Client: How does a binder grip a site where aromatic side chains lie between an acidic strand and a basic helix? My target is a bacterial SirA-like domain-containing protein.

Its sequence: MHDASTPVQNLAPDEVFDVRGETCPFPAMYSQRKLKKLPAGRVIEILIDHPPAAEETVPGICAEKNWPYHSVKEDGYWRIKVFKTHP

My starting nanobody: EVQLVESGGGLVQAGDSLRLSCTASGRTLSDGNMAWFRQAPGKEREFVSVIQRFFGRTDYADSVRGRFSISADSAKNTVYLQMNSLKPEDTAVYYCAVSSIIFSGRTREEDQYDHWGQGTQVTVSS

Predicted starting complex, target first:
Amino acid sequence: MHDASTPVQNLAPDEVFDVRGETCPFPAMYSQRKLKKLPAGRVIEILIDHPPAAEETVPGICAEKNWPYHSVKEDGYWRIKVFKTHP
Amino acid sequence: EVQLVESGGGLVQAGDSLRLSCTASGRTLSDGNMAWFRQAPGKEREFVSVIQRFFGRTDYADSVRGRFSISADSAKNTVYLQMNSLKPEDTAVYYCAVSSIIFSGRTREEDQYDHWGQGTQVTVSS
Repeated sequence: MHDASTPVQNLAPDEVFDVRGETCPFPAMYSQRKLKKLPAGRVIEILIDHPPAAEETVPGICAEKNWPYHSVKEDGYWRIKVFKTHP
Repeated sequence: EVQLVESGGGLVQAGDSLRLSCTASGRTLSDGNMAWFRQAPGKEREFVSVIQRFFGRTDYADSVRGRFSISADSAKNTVYLQMNSLKPEDTAVYYCAVSSIIFSGRTREEDQYDHWGQGTQVTVSS
């Protein structure tokens, strides 16, 4: 059970979802589908090496839904932690 | 914690079929990747097949492609390996493996899987 007052980057993920190596449009499509399926209250860490999905699609979904997220650019991919606070 | 139980192994003749089962219990992701590996006497363990349940994809080692088929029953948390047209070269201990993460790449690599069953013996006589 996650504390809503804790910054998302400090929350331990419940799930890790690694879509590195996928080609357009699959990284965005799979991430969107996974976030839809993820139960509310869960923290997920998404690993993506596709810039539009990592920089636009996942952050855009989180911003629209008002789900806290934190993205870190690694060498060749993004590590994005998302707290799905509500449906 | 996570336990994997393989079954369905046995002694058969070349050309026969067998169906292996692997049932997962404990804390596993229902959408996680599940794979079969095998180890023949005196050889290193090798990849056989994987089902990527979230992605709806399967993959097979070249030596078994067209003869083996992997499938899953999500309600029973069970994966199956249907092995047709068996050859003596298929003789091995077959291991079920599962990962605690959902991943789309590098699915043939042993180090991607963190839970393993005890194995079931398959012996194919000529």

Consultant: It has to accommodate greasy surface, charges and exposed backbone together. Every complex here is modeled and every binding outcome predicted, with nothing measured. Numbering runs sequentially along each chain, without an antibody scheme.

The binder's CDR3 lies along the strand, with Ile102 and Ser104 hydrogen-bonding to its backbone. In CDR2, Phe54 and Phe55 rest against target Phe17 and Tyr30, and Arg57 pairs with target Glu22. In CDR1, Leu29 meets target Glu15, and Asp31 pairs with target Lys37.

Client: What's F103W/G105Y in the binder likely to do to binding?

Consultant: Likely diminish it. Originally, Phe103 rests on target Asp18 and Gly105 grazes target Arg20. The added bulk may crowd the strand, but this variant has no reliable pose to show why it suffers. The starting sequence remains the working design.

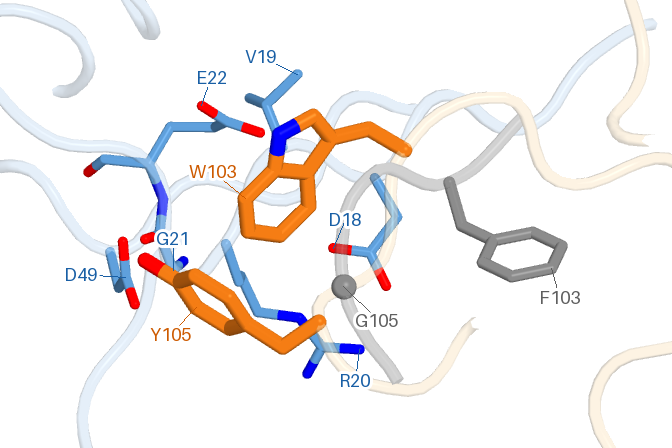
F103W/G105Y is overlaid on the earlier pose near target Asp18, Arg20 and Glu22, with old side chains gray, new ones orange and target residues blue. Each close-up shows one of several predicted models, with close polar atoms joined by dashes; a bond that most other predictions lack is treated as absent in the text.

Client: How does R57P/I101G stack up against the working design?

Consultant: Far behind it in predicted binding. The changes remove Arg57's salt bridge to target Glu22 and Ile101's packing against target Val16. Proline and glycine could also disturb their loops, but the new pose is uncertain and neither change can be singled out.

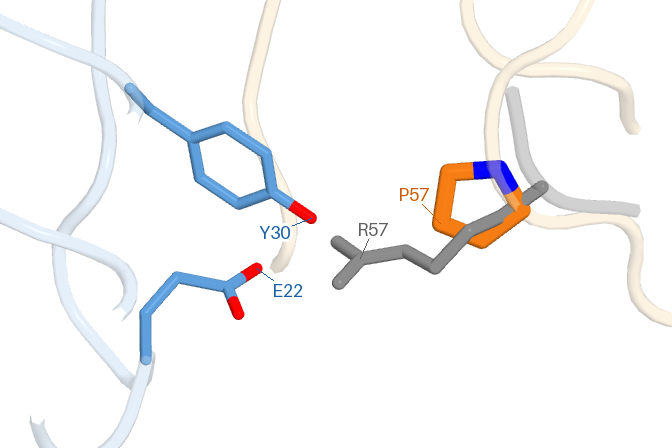
R57P is overlaid on the earlier pose beside target Glu22 and Tyr30.

Client: Can you tell me if F55M/S104I makes this a weaker binder?

Consultant: Not weaker, just about equivalent in the prediction, so it isn't adopted. Phe55 touches target Phe17, Val19 and Tyr30, whereas Met55 reaches only Tyr30. Binder Ile104 now covers that whole patch, perhaps compensating, although binder Arg57 loses its salt bridge.

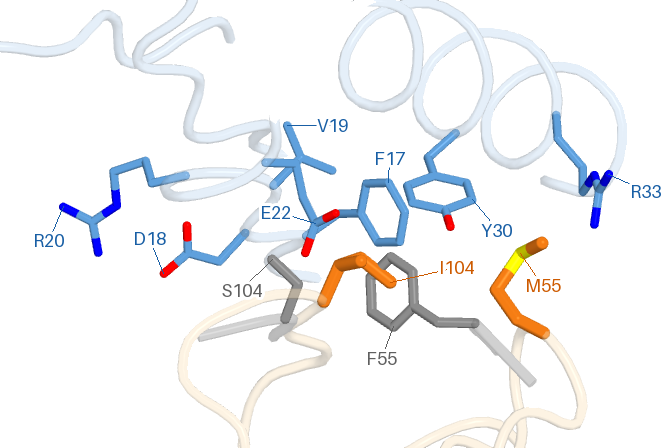
F55M/S104I is shown with target Phe17, Val19, Glu22 and Tyr30.

Client: How would S104A change the binder's engagement with the target?

Consultant: It's predicted to strengthen engagement, and it joins the working design. Alanine gives up serine's side-chain hydrogen bonds to target Asp18 and Glu22, but keeps the backbone pairing with Asp18 and the packing against Glu22. Perhaps the hydroxyl's bonds don't repay the cost of taking it out of water.

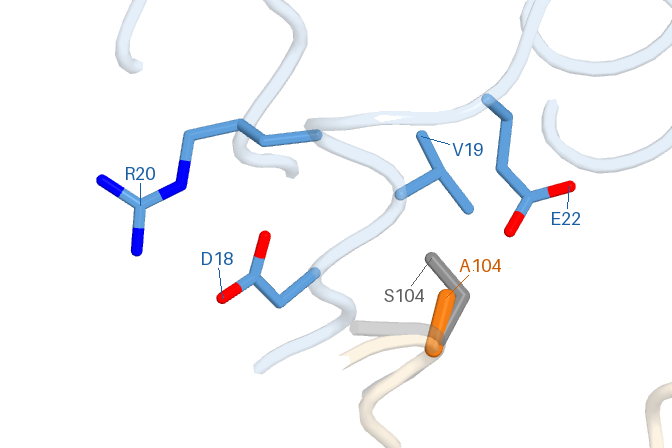
S104A is shown beside target Asp18, Val19 and Glu22.

Client: Would I101V/T107V hurt the binder's grip?

Consultant: No, it's expected to improve it, and both changes carry forward. Val101 sits against target Val16 as isoleucine does, and binder position 107 has no lasting contact either way. Valine suits extended backbones, but the contacts don't explain the gain.

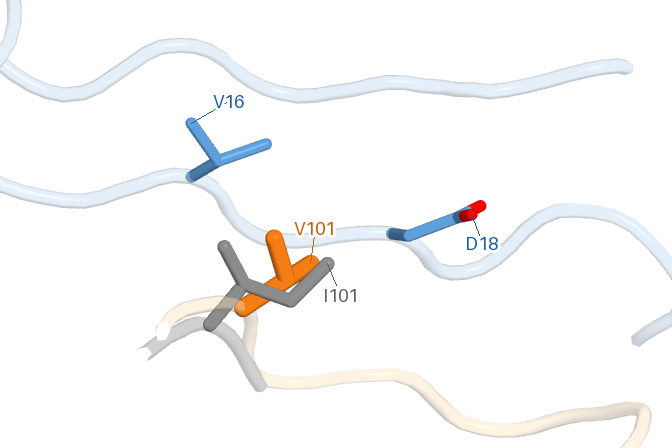
I101V is shown with target Val16 and Asp18.

Client: Does E110R/D111S leave binding intact?

Consultant: Yes, and it improves predicted binding, so both are kept. These CDR3 positions make no consistent contact with the target before or after. The shift toward positive charge might suit the acidic strand at a distance, though that is conjecture.

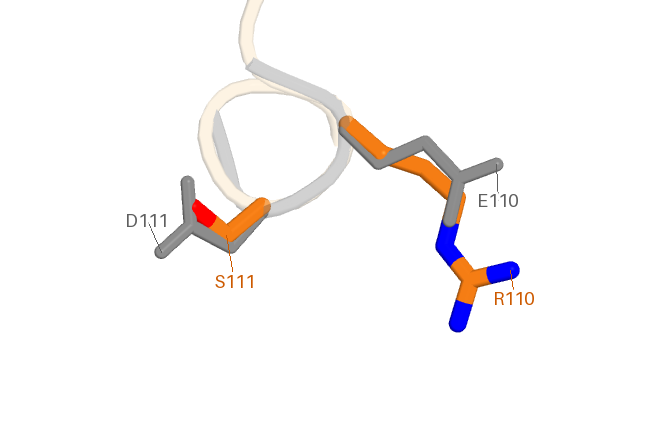
E110R/D111S is shown with no target residue near enough to draw.

Client: What's F55V likely to do to binding?

Consultant: Likely diminish it greatly. Valine keeps target Tyr30 but loses Phe17 and Val19. Binder Phe103 takes up those contacts, while binder Ala104 loses its backbone bond to target Asp18. This suggests that underfilling the patch also unsettles CDR3.

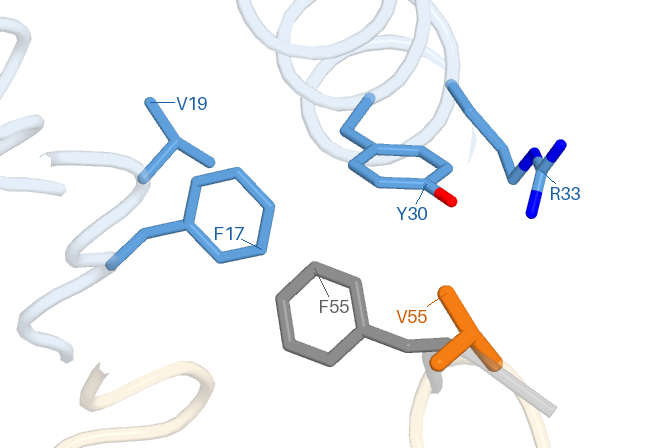
F55V is shown against target Phe17, Val19 and Tyr30.

Client: How does F54L/A104D compare with the working design?

Consultant: It's predicted to fall far behind. Phe54 normally nestles among target Phe17, Tyr30, Arg33 and Lys34, and Ala104 touches target Glu22. Leucine lacks the ring and aspartate could repel Glu22, but without a trustworthy pose both explanations remain guesses.

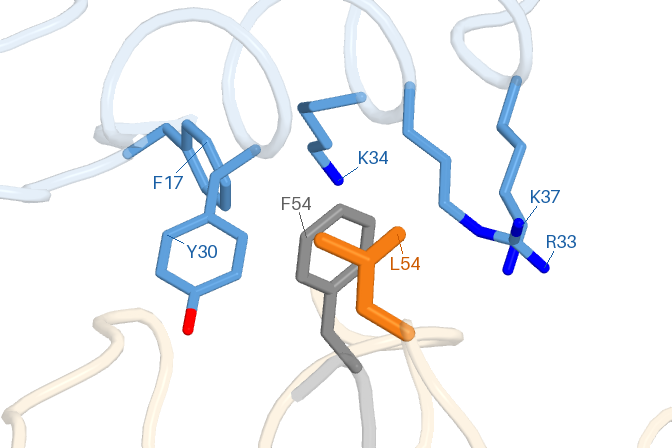
F54L is shown among target Phe17, Tyr30, Arg33 and Lys34.

Client: I was wondering whether L29E makes this a weaker binder.

Consultant: Yes, weaker as modeled. Leucine's packing against target Glu15 gives way to two acids close together, which probably repel. Binder Asp31 also switches its salt bridge from target Lys34, its partner in the working design, to Lys37.

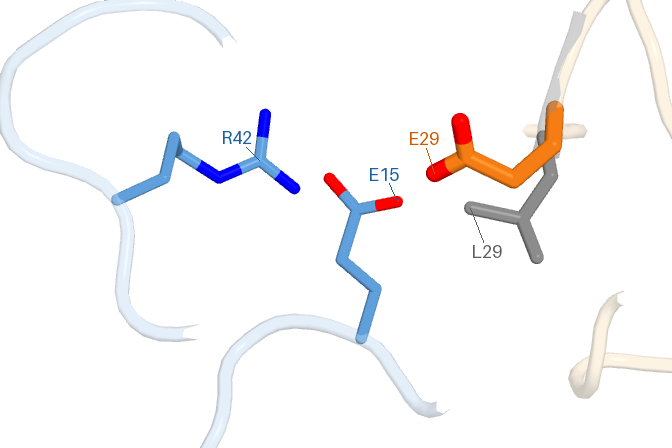
L29E is shown near target Glu15 and Arg42.

Client: How would D31E/R106E change engagement?

Consultant: It weakens predicted engagement. Asp31 pairs with target Lys34 while lying near target Glu15; the longer Glu31 pairs with target Lys37 instead. Arg106 lies near target Arg20, whereas Glu106 has no regular partner. Both changes relieve like-charge encounters, so the contacts don't readily explain the loss.

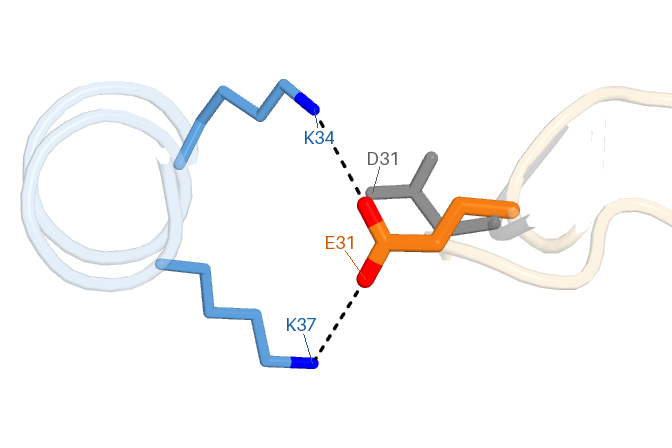
D31E is shown with target Lys34 and Lys37.

Client: Would F54Y/S100L hurt the grip?

Consultant: Yes, it's expected to weaken binding. Tyr54 keeps phenylalanine's packing partners and adds hydrogen bonds to the backbone of target Tyr30 and Lys34. Binder position 100 only brushes target Val16, as serine or leucine. Burying the hydroxyl may cost more than it returns, though Leu100 could also be responsible.

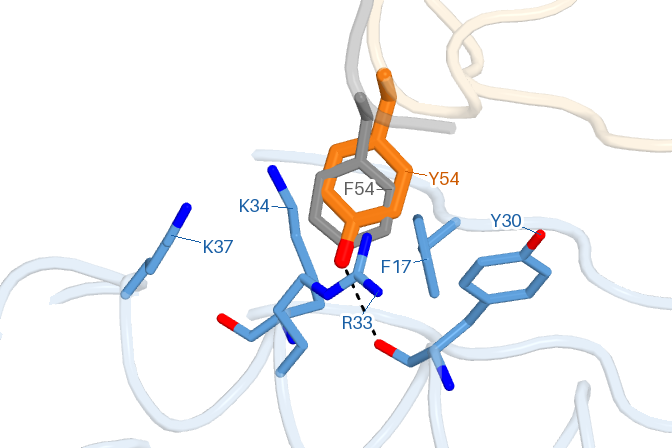
F54Y is shown among target Phe17, Tyr30, Arg33 and Lys34.

Client: Does F55Y leave binding intact?

Consultant: No, it severely impairs predicted binding. Phe55's patch of target Phe17, Val19 and Tyr30 is largely nonpolar, and may offer an added hydroxyl neither room nor a partner. No dependable pose is available to confirm that.

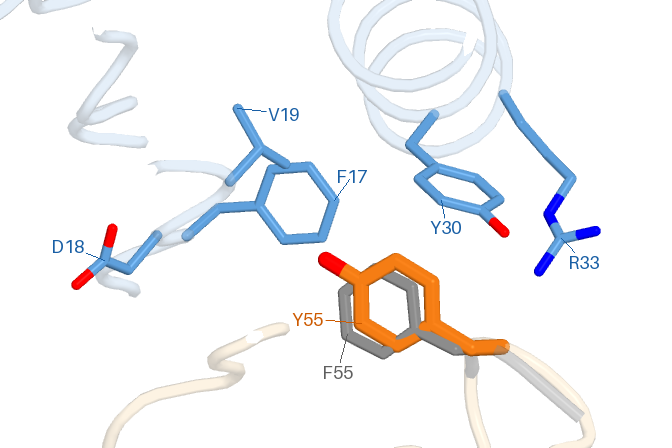
F55Y is overlaid on the earlier pose beside target Phe17, Val19 and Tyr30.

Client: What's F103Y/G105R likely to do to binding?

Consultant: Likely enhance it, and both enter the working design. Tyr103 settles against target Asp18, which Phe103 by now only skims. Where Gly105 grazes target Arg20, Arg105 lies against target Gly21 and hydrogen-bonds to its backbone. Binder Ala104 also gains contact with target Val19. The closer fit plausibly helps, though neither change is isolated.

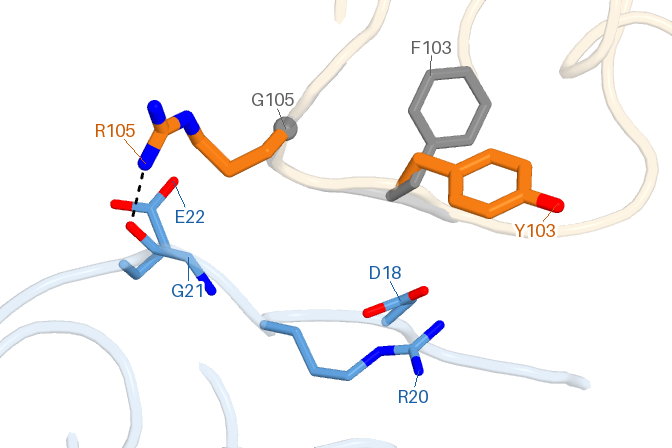
F103Y/G105R is shown with target Asp18, Arg20, Gly21 and Glu22.

Client: How does F54I stack up against that design?

Consultant: Far behind it in computed binding. Isoleucine retains target Phe17, Arg33 and Lys34 and adds Lys37, but loses Tyr30. A branched aliphatic side chain seems a poor substitute for a flat ring spanning the target's aromatics.

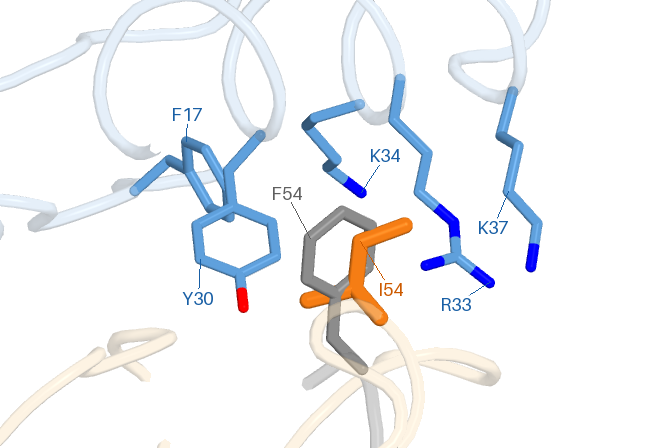
F54I is shown among target Phe17, Tyr30, Arg33, Lys34 and Lys37.

Client: Can you tell me whether Y103P/R105K gives a weaker binder?

Consultant: Yes, a much weaker one by prediction. Pro103 loses most of tyrosine's contact with target Asp18. Lys105 still touches target Gly21 but lacks arginine's hydrogen bond. Proline may also distort the paired strand, although the two effects can't be separated.

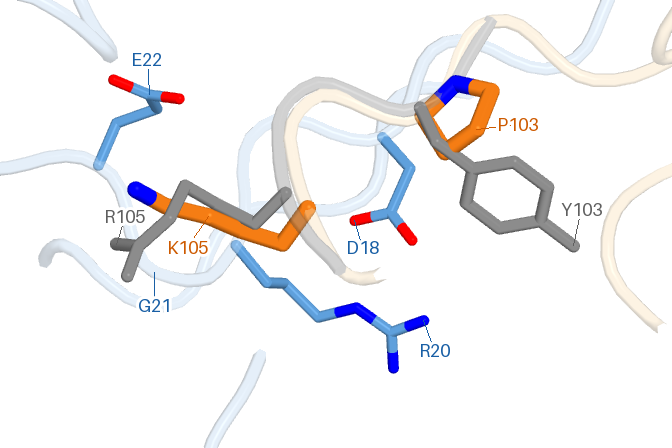
Y103P/R105K is shown beside target Asp18, Arg20 and Gly21.

Client: How would F55G change engagement?

Consultant: It's predicted to weaken engagement sharply. Glycine leaves no side chain to cover target Phe17, Val19 and Tyr30, and may loosen CDR2. The variant can't be placed on the target with confidence.

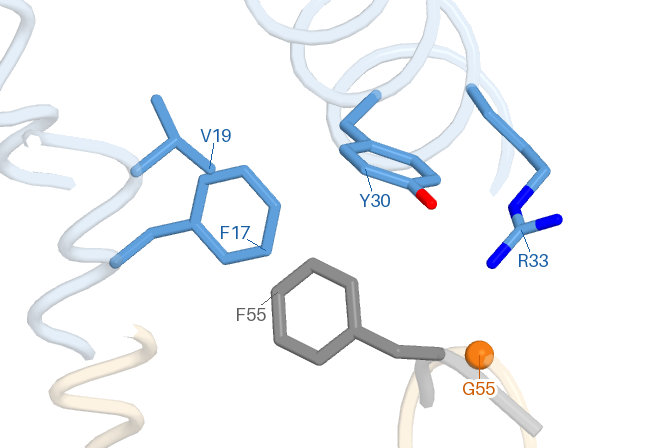
F55G is overlaid on the earlier pose near target Phe17, Val19 and Tyr30.

Client: Would R105L hurt the binder's grip?

Consultant: Yes, modeled binding weakens. Leucine touches target Gly21 and Glu22 but cannot make arginine's hydrogen bond to the Gly21 backbone. This polar loop apparently rewards more than packing alone.

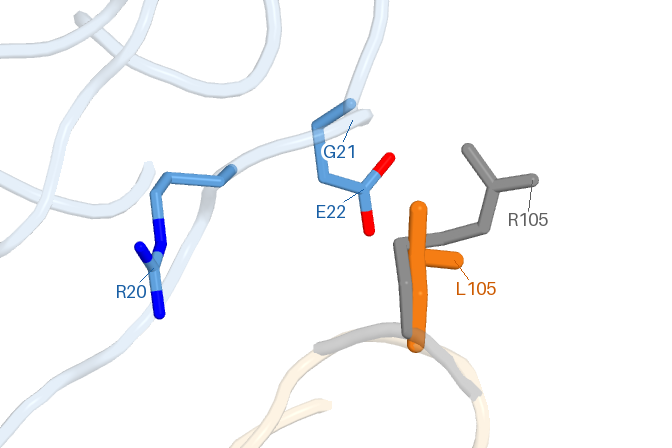
R105L is shown with target Arg20, Gly21 and Glu22.

Client: Does R106G leave binding intact?

Consultant: Yes, and it's predicted to improve it, so the change is kept. Arg106 sits near the similarly charged target Arg20, while glycine makes no persistent contact. Relief of repulsion is plausible. Glu106 also removes that encounter yet fares worse alongside D31E, so either that companion change masks the benefit or glycine's flexibility matters too.

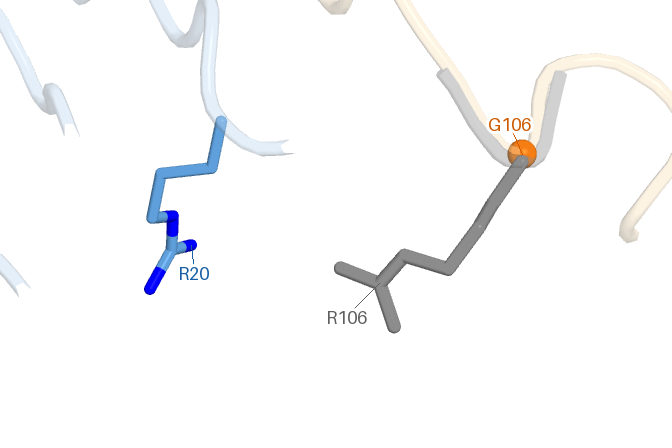
R106G is shown near target Arg20.

Client: Which design comes out best overall?

Consultant: The one carrying I101V/F103Y/A104 in its strand-pairing segment, or in full I101V/F103Y/S104A/G105R/R106G/T107V/E110R/D111S. Its predicted binding is far better than the start's, and its interface is confidently modeled, with binder Arg105 now joining Arg57 in salt bridges to target Glu22.

Its sequence: EVQLVESGGGLVQAGDSLRLSCTASGRTLSDGNMAWFRQAPGKEREFVSVIQRFFGRTDYADSVRGRFSISADSAKNTVYLQMNSLKPEDTAVYYCAVSSVIYARGVRERSQYDHWGQGTQVTVSS

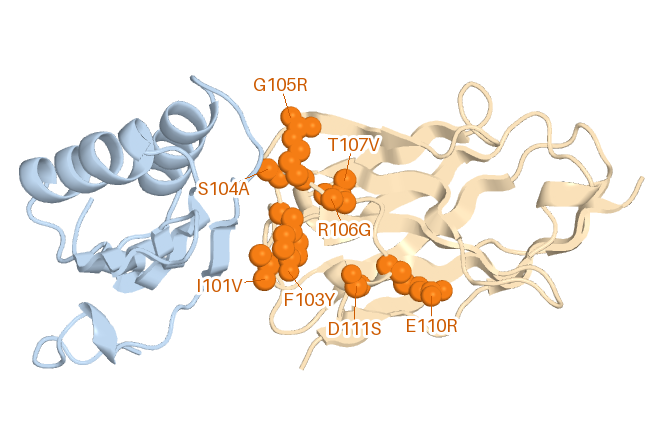
The whole final complex is shown with the target pale blue, the binder pale orange and side chains that differ from the start as orange spheres.

Client: So what does this target want from a binder?

Consultant: The predictions favor phenylalanine at binder positions 54 and 55, covering the patch around target Phe17 and Tyr30. Isoleucine at 54 is very costly, as are valine, glycine and even tyrosine at 55. Methionine at 55 holds level in a design where Ile104 covers the same patch.

They also favor a CDR3 whose backbone, at Ile102 and Ala104, pairs with the target strand at Val16 and Asp18. Along it, the preferred design has a modest hydrophobic side chain at 101, an aromatic at 103 and a small nonpolar one at 104. Arginines at binder 57 and 105 meet the target's Gly21 and Glu22 loop, while binder Leu29 touches target Glu15 and binder Asp31 faces the helix lysines.

The predictions argue against like charges facing each other, such as an acid at binder 29 near target Glu15, or arginine at binder 106 near target Arg20. Proline at binder 57 or 103 and aspartate at 104 look risky too, though each appears only with another change. Extra hydrogen bonds alone don't guarantee better predicted binding.